The starting design was a 112-residue nanobody that sat against a glutathione S-transferase from Nocardioidaceae mainly through its CDR2, with help from CDR1, CDR3 and the framework. All structures and binding outcomes here were computed, and none was measured. Residues are numbered sequentially along each chain, not by an antibody scheme.

Target: MGEDQRVRIFHIATLADWTDAQASGAYTTSTRGVTLEEEGYLHASRADQWEGVRAAFYADVTEPLVLLEIETDLLDVPVVEERPAPDVTETFPHVYGALDPAAVVTVTPL

Starting nanobody: EVQLVESGGGLVQAGGSLRLSCVASGIPLLSLNVAWYRQPPGNERDWVATITLGLEYYADSVKGRFTVSRDNAKNTLYLQMNSLEPEDTATYYCWDKRRGIWGQGTLVTVSS

The predicted pose of the binder on its target:
Amino acid sequence: MGEDQRVRIFHIATLADWTDAQASGAYTTSTRGVTLEEEGYLHASRADQWEGVRAAFYADVTEPLVLLEIETDLLDVPVVEERPAPDVTETFPHVYGALDPAAVVTVTPL
Amino acid sequence: EVQLVESGGGLVQAGGSLRLSCVASGIPLLSLNVAWYRQPPGNERDWVATITLGLEYYADSVKGRFTVSRDNAKNTLYLQMNSLEPEDTATYYCWDKRRGIWGQGTLVTVSS
Repeated sequence: MGEDQRVRIFHIATLADWTDAQASGAYTTSTRGVTLEEEGYLHASRADQWEGVRAAFYADVTEPLVLLEIETDLLDVPVVEERPAPDVTETFPHVYGALDPAAVVTVTPL
Repeated sequence: EVQLVESGGGLVQAGGSLRLSCVASGIPLLSLNVAWYRQPPGNERDWVATITLGLEYYADSVKGRFTVSRDNAKNTLYLQMNSLEPEDTATYYCWDKRRGIWGQGTLVTVSS
């Protein structure tokens, strides 16, 4: 636990994947089409990033989507800010493990 | 087995354009770790461009001239190179960071 208790991060999920995770106790989709096992972490966004990701990466998705607001103080796995490419200043939060649904404090239909 | 195969390189005059392709097999290009690099003659490989979560990132030396894109149906990453300069001469590689896999490379030569 090295993070500010009030840090919130966001993840876009299909409603189906979110529903499955509530039943199983673990959310393991890194992003559309990629599992935690394949990628090694879950992609997430800061508050100022998720709308851009929705527009850029999810515009062609027709199934229902939800926005998961995650309280990082409730996570039992590391959250690491990492660059998406060399030499850029922007970072995105990466969640290094399965997401416990109990850490999701708000679910917003998209 | 994961393979990356680049194509589209060649000889072009300064100011010209080329489009490079990187066809992946055994890996979905929805993977967020596939990027373009280049290796100028006698130099190290340098990062060129990445597309991650649909967001595009470019090395300063190529901003405004190069465009990265992908076609998920064809499992293909593209690099559109415009306003080419002699300094763009290099072997261009696509790279899967997750697995540390490089393609064979495609040579681009830009003449004055």

In CDR2, Leu53 lay among the target's Thr31, His43, Val53 and Phe57, and Leu55 rested against its Ala56 and Phe92. The nanobody's Trp47, Thr50 and Tyr57 covered the target loop from Pro84 to Val88, with Tyr57 also hydrogen bonding to Glu90. From CDR1, Leu30 touched target Phe57. From CDR3, Arg98 lay along target Glu38 and Glu39 and hydrogen bonded to the backbone of Glu37 and Glu38.

The first candidate changed Leu30 to Ser and was predicted to bind much more loosely than the starting design. The leucine had leaned on the target's Phe57, and with serine no reliable pose emerged. A small polar side chain probably could not cover that ring.

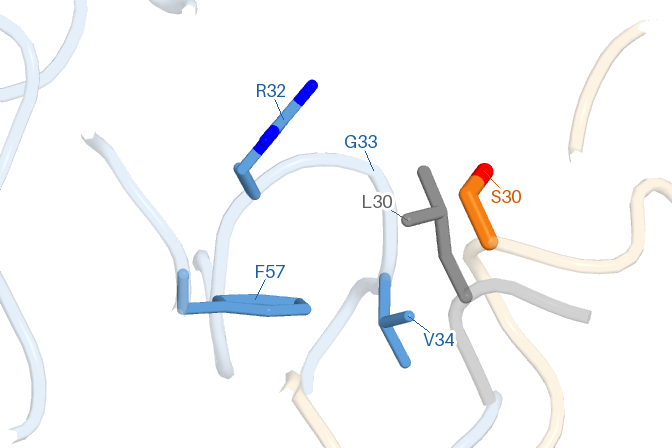
Leu30 to Ser, overlaid on the earlier pose near target Arg32, Val34 and Phe57, with the old side chain gray, the new one orange and target residues blue. In every panel, a dashed line is a polar contact in that particular model; only those that persist from model to model count as bonds in the text.

Computationally, the nanobody carrying Leu53 to Gly bound far less favorably than the current lead, still the starting design. Glycine removed the side chain that had filled the space between target Thr31, His43, Val53 and Phe57, and the complex could not be placed with confidence.

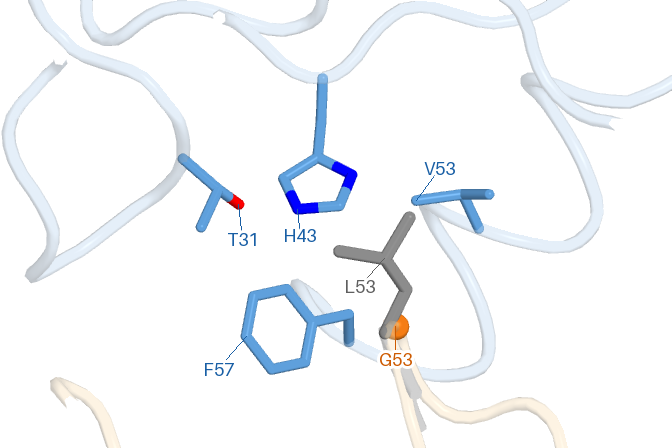
Leu53 to Gly, overlaid on the earlier pose among target Thr31, His43, Val53 and Phe57.

Gly54 to Ala was also strongly unfavorable for predicted binding. The glycine had only grazed target Ala56 and Phe57, and the variant had no dependable pose. Alanine may have disturbed the local backbone, but such light contacts did not explain so large a loss.

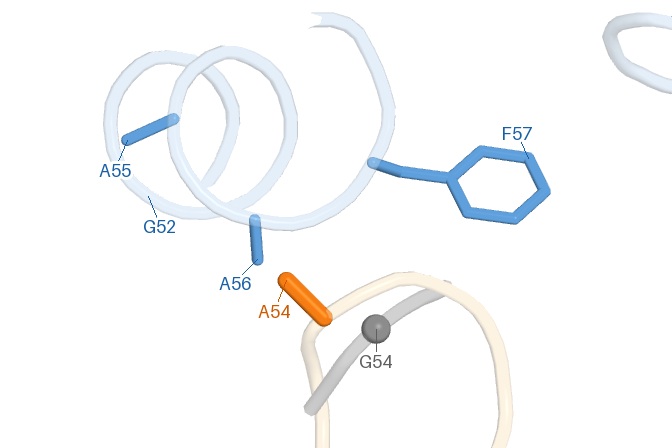
Gly54 to Ala, overlaid on the earlier pose beside target Ala56 and Phe57.

Grafting Thr50 to Phe onto the current lead greatly loosened its modelled grip. Threonine had sat against target Ala85, whereas the phenylalanine variant found no convincing position. There may have been too little room for a ring.

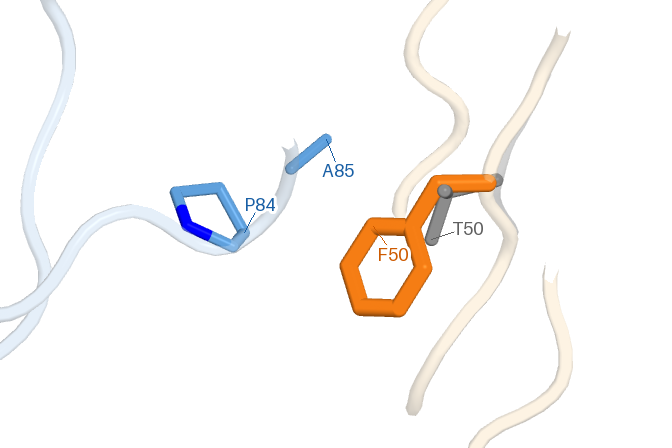
Thr50 to Phe, overlaid on the earlier pose beside target Pro84 and Ala85.

The Thr50 to Met variant was likewise expected to bind much less strongly, and its pose was uncertain. Even a flexible chain failed to replace threonine against target Ala85, suggesting a need for something short, or for the hydroxyl itself.

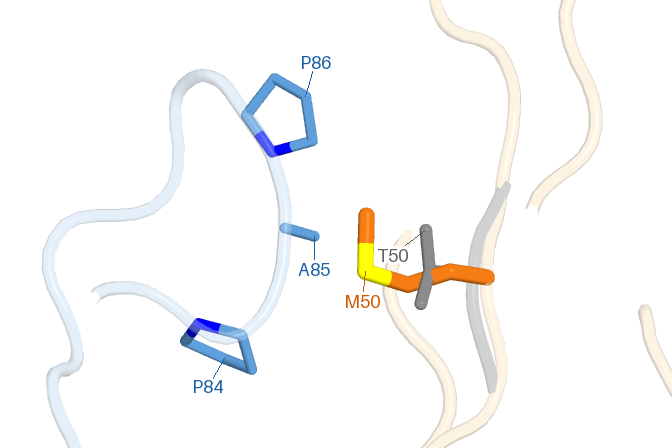
Thr50 to Met, overlaid on the earlier pose beside target Pro84, Ala85 and Pro86.

Leu53 to Arg yielded a far looser predicted binder, with no trustworthy pose. It would have put a long, charged side chain where leucine met target Val53 and Phe57, and burying a charge in such nonpolar surroundings is usually costly.

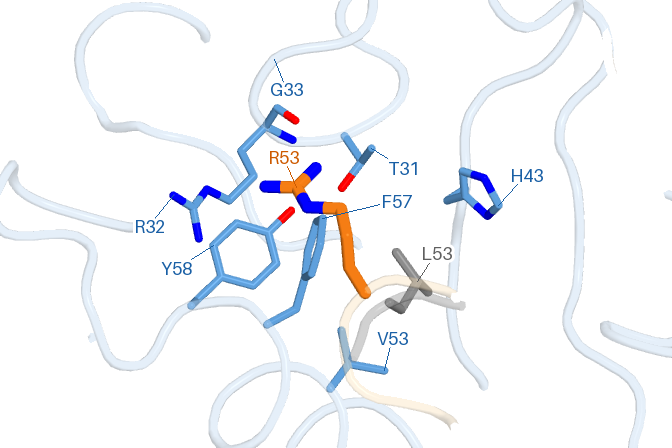
Leu53 to Arg, overlaid on the earlier pose near target Thr31, His43, Val53 and Phe57.

The candidate carrying Thr52 to Tyr and Lys97 to Ala bound more favorably in the calculation and became the current lead. Thr52 had scarcely reached target Pro84. The tyrosine packed against Pro84, Phe92 and His43 and hydrogen bonded to both His43 and His94, as suits a ring with a polar tip. Position 97 in CDR3 made no consistent contact before or after, while neighboring Arg98 gained a salt bridge to target Glu39. The contacts pointed to the tyrosine, although this comparison could not separate the changes.

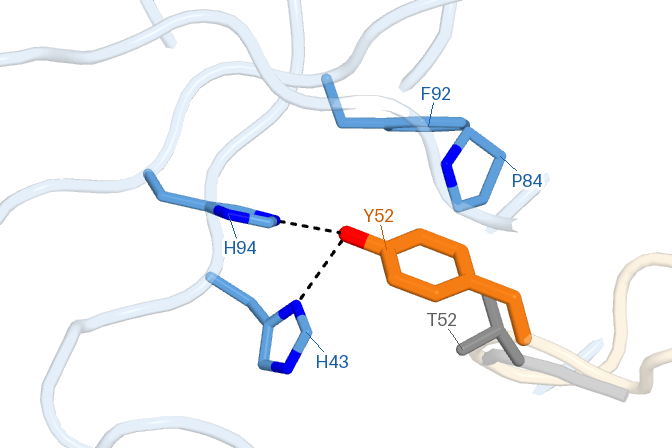
Thr52 to Tyr among target His43, Pro84, Phe92 and His94.

Tyr52 to Leu together with Arg98 to Ser was highly unfavorable for computed binding, and no reliable pose remained. Leucine could not hydrogen bond to the target histidines, and serine could not form the salt bridge to Glu39. Either loss might have been responsible.

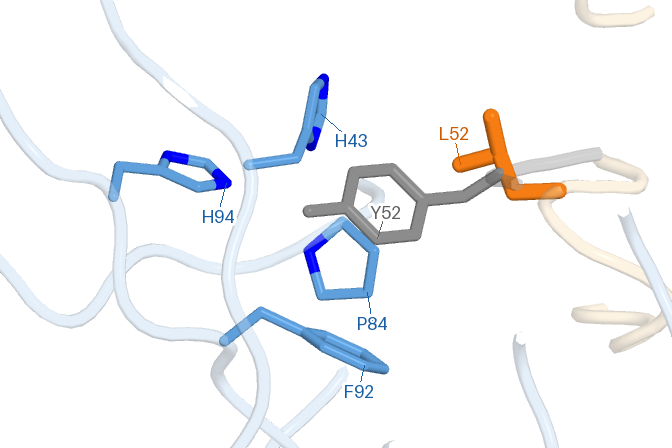
Tyr52 to Leu, overlaid on the earlier pose among target His43, Pro84, Phe92 and His94.

Grafting Arg98 to Tyr onto the current lead loosened its predicted grip. The ring lay along target Glu38, Glu39 and Gly40, and the nanobody's Leu32 now touched target His43, but the salt bridge was gone. On this acidic patch, positive charge seemed worth more than broader packing.

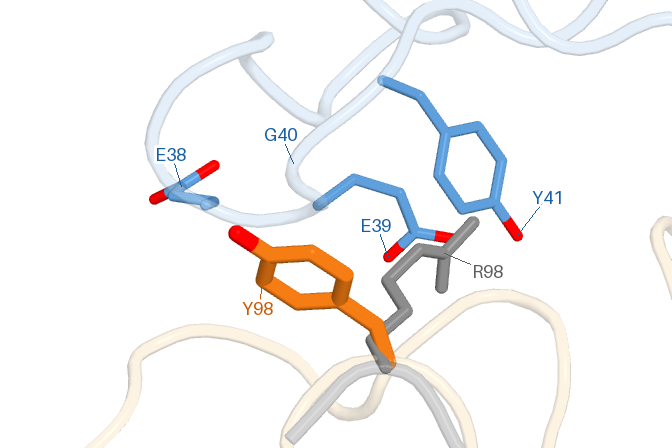
Arg98 to Tyr beside target Glu38, Glu39 and Gly40, with the old nanobody overlaid on the new pose.

The variant with Thr50 to Trp and Leu55 to Val was predicted to bind much less strongly and could not be placed with confidence. Tryptophan added bulk against target Ala85, where larger residues had already fared poorly, and valine shortened the reach toward Ala56 and Phe92. Their separate effects were unresolved.

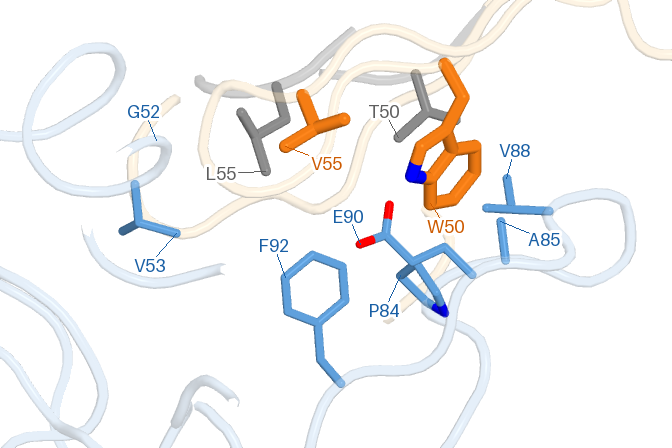
Thr50 to Trp and Leu55 to Val near target Val53, Pro84, Ala85 and Phe92.

Leu29 to Arg with Leu32 to Glu yielded a tighter predicted binder, and both changes were carried into the current lead. Neither CDR1 leucine had made lasting contact with the target. Glu32 now packed against target Thr31 and Phe57, but it also lay near Glu39, and Arg29 came close to target Arg32. Both pairings would ordinarily repel. The added packing may have outweighed them, but the contacts explained the gain only in part, and neither change was tested alone.

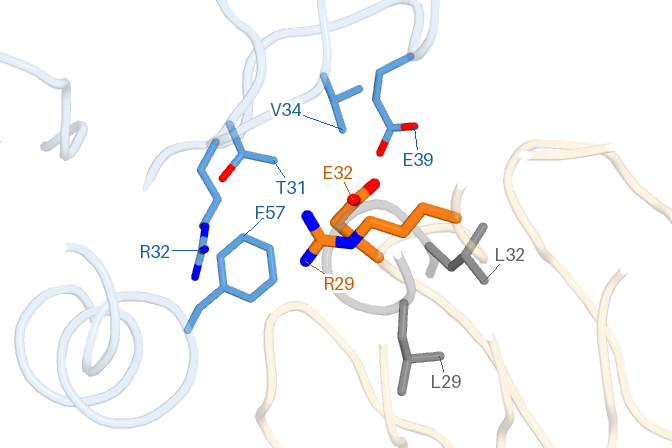
Leu29 to Arg and Leu32 to Glu near target Thr31, Arg32, Glu39 and Phe57.

Computationally, the nanobody carrying Thr50 to Val and Leu55 to Pro bound far less favorably, without a credible pose. Valine kept threonine's size beside target Ala85 but lacked its hydroxyl. Proline replaced the side chain facing Ala56 and Phe92 and would constrain the CDR2 backbone, so the loss could not be pinned on valine.

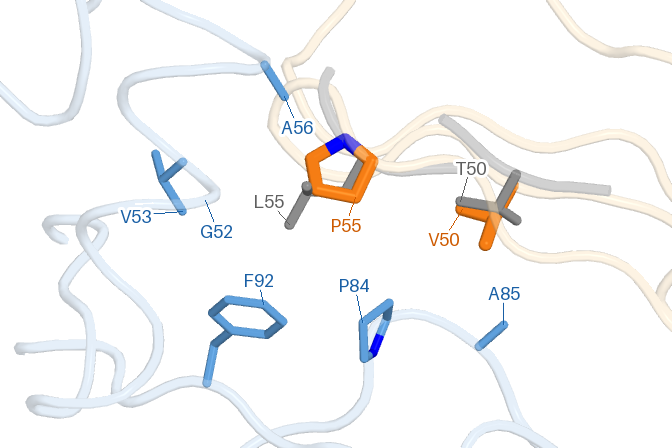
Thr50 to Val and Leu55 to Pro near target Ala56, Pro84, Ala85 and Phe92.

Tyr52 to Val with Leu55 to Asn was strongly unfavorable in the prediction, and the pose was again uncertain. Both original residues had touched target Phe92. Valine was probably too short to fill the tyrosine's site, and asparagine offered a polar amide to a nonpolar surface.

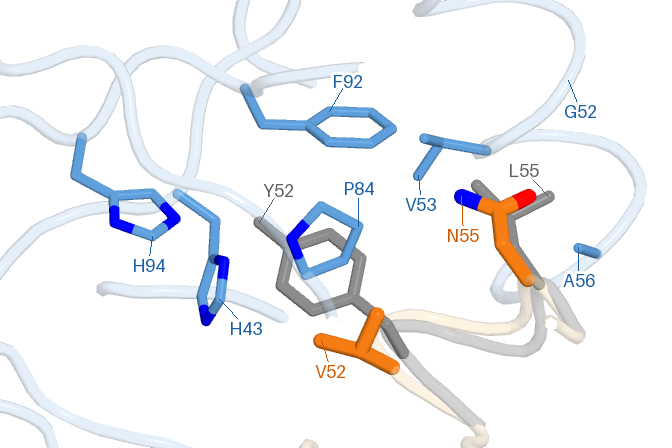
Tyr52 to Val and Leu55 to Asn, overlaid on the earlier pose near target His43, Ala56, Phe92 and His94.

Grafting Leu53 to Phe and Gly54 to Ser onto the current lead weakened its modelled grip. Phe53 kept target Thr31, His43 and Phe57 but traded Val53 for Tyr41. Ser54 packed against Ala56 and Phe57 and hydrogen bonded to the Ala56 backbone, so a side chain could fit there. The nanobody's Glu32 shifted from target Phe57 toward Glu39, Arg98 lost its salt bridge, and Trp47 lost a contact with target Val88. These losses apparently outweighed the new contacts.

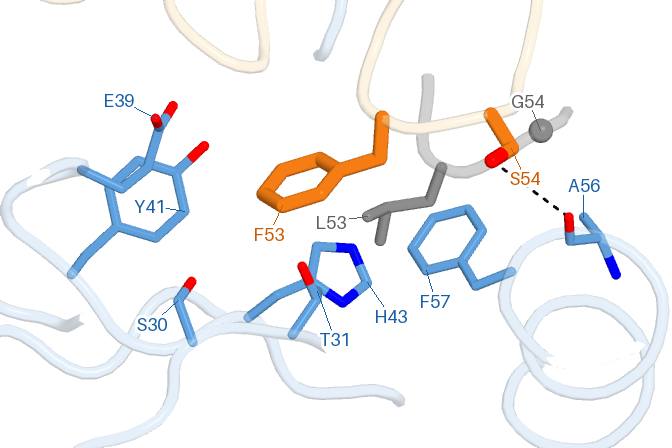
Leu53 to Phe and Gly54 to Ser near target Thr31, Tyr41, His43, Ala56 and Phe57.

The Tyr52 to Asp variant was expected to bind much less strongly than the current lead. Aspartate touched only target Pro84, giving up Phe92 and the hydrogen bonds to His43 and His94. The nanobody's Tyr57 also lost its bond to target Glu90. This single change showed the tyrosine's value and suggested that polarity without reach was insufficient.

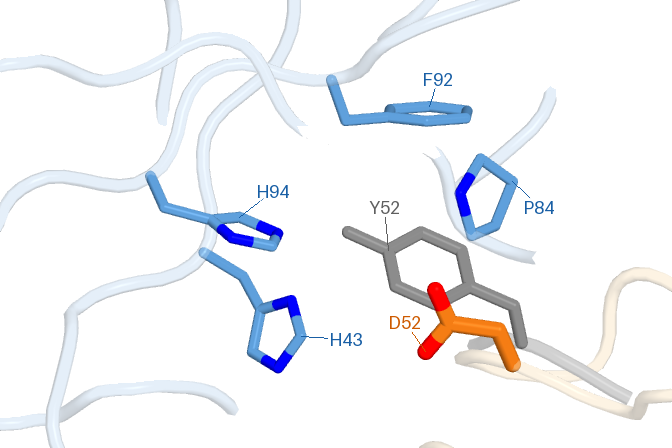
Tyr52 to Asp among target His43, Pro84, Phe92 and His94.

Leu55 to Ser yielded a far looser predicted binder. Serine only brushed target Ala56 and no longer reached Phe92, and the nanobody's Trp47 lost target Val88. A new hydrogen bond from Arg98 to the target's Glu38 backbone evidently did not make up for the missing hydrophobic cover.

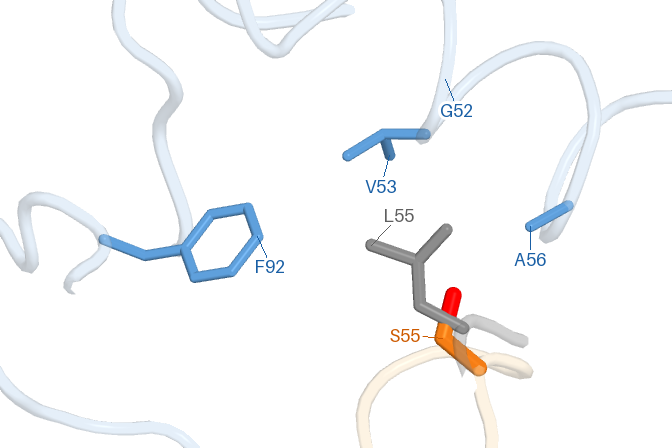
Leu55 to Ser near target Val53, Ala56 and Phe92.

Computationally, the nanobody carrying Leu53 to Phe alone bound less favorably than the current lead. The ring kept target Thr31 and His43 but left Val53 and Phe57 for Glu39 and Tyr41. The Arg98 salt bridge and the Trp47 contact with target Val88 disappeared again, so these losses did not require Ser54. The larger ring seemed to unsettle the wider interface.

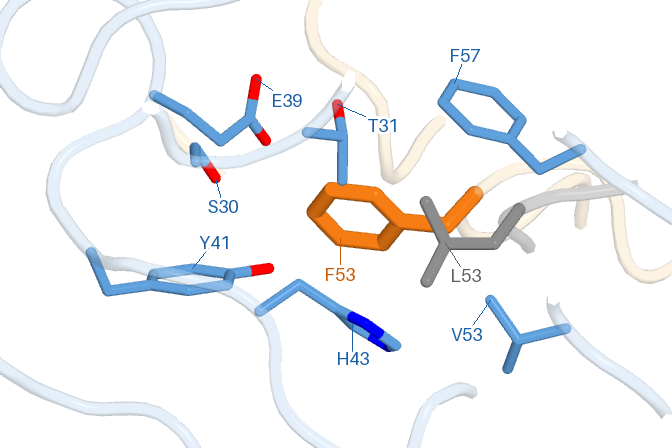
Leu53 to Phe near target Thr31, Glu39, Tyr41, His43, Val53 and Phe57.

Leu55 to Phe was highly unfavorable for predicted binding. The ring kept target Ala56 and Phe92 and added Gly52 and Val53, yet Trp47 lost target Val88, and Arg98 exchanged its salt bridge for a hydrogen bond to the Glu39 backbone. With serine also faring badly, the site appeared to want a hydrophobe of leucine's size.

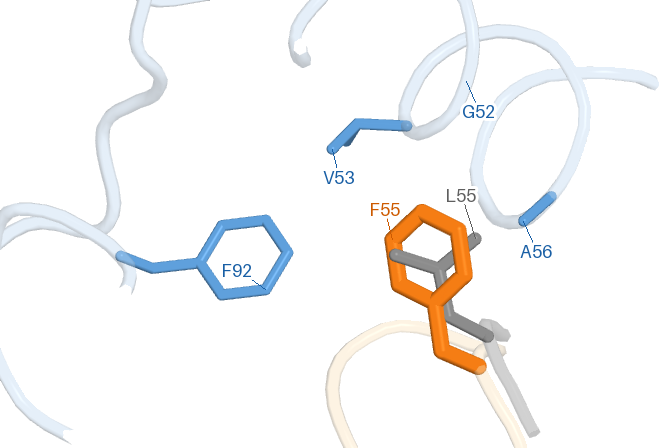
Leu55 to Phe among target Gly52, Val53, Ala56 and Phe92.

Grafting Ala97 to Lys onto the current lead improved its predicted grip, and the change was kept. It restored the starting residue, suggesting that Tyr52 had driven the earlier paired gain. Alanine had made no consistent contact and lysine only grazed the target's like-charged Arg83, so the contacts did not explain the improvement.

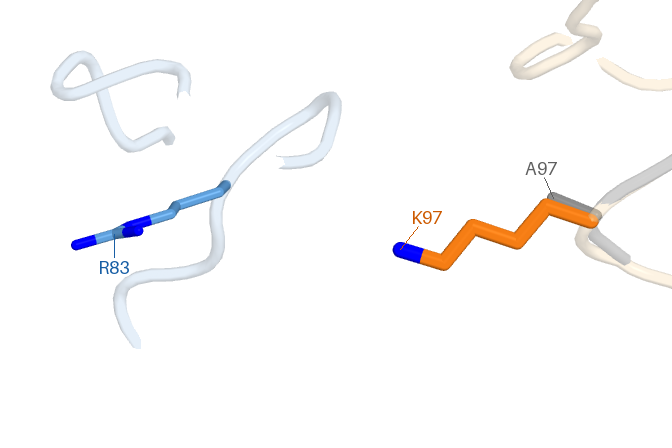
Ala97 to Lys near target Arg83.

That candidate was the best overall, with a confidently modelled interface and much better predicted binding than the starting design. It differed from the start by Leu29 to Arg, Leu32 to Glu and Thr52 to Tyr, and its Asn33 also hydrogen bonded to the backbone of target Pro84.

Final nanobody: EVQLVESGGGLVQAGGSLRLSCVASGIPRLSENVAWYRQPPGNERDWVATIYLGLEYYADSVKGRFTVSRDNAKNTLYLQMNSLEPEDTATYYCWDKRRGIWGQGTLVTVSS

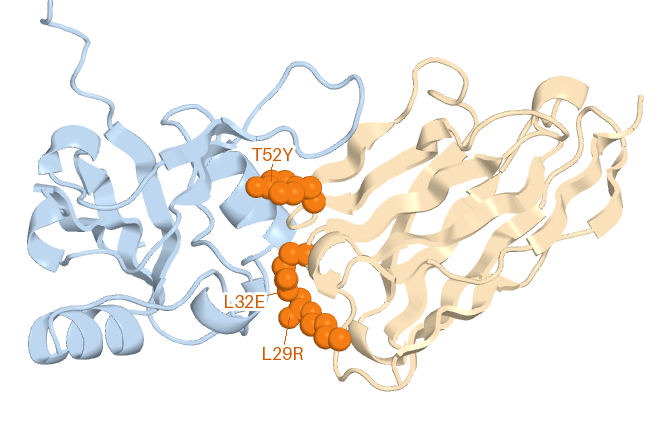
The whole final complex, with the target pale blue, the nanobody pale orange and side chains that differ from the start as orange spheres.

Against this target, the predictions favored an interface carried by CDR2. Position 52 wanted tyrosine, packing against target Pro84 and Phe92 while hydrogen bonding to His43 and His94. Positions 53 and 55 wanted leucine, the first against target Val53 and Phe57 and the second against Ala56 and Phe92. Threonine at 50 and glycine at 54 were best left alone, while Trp47 and Tyr57 covered the target's Pro84 loop but were never varied.

Outside CDR2, the predictions favored Leu30, the Arg29 and Glu32 pair, lysine over alanine at 97, and a positive Arg98 facing target Glu39. They argued against bulk at 50, short side chains at 52, and small, polar or aromatic replacements for the CDR2 leucines, even where a larger ring added local contacts.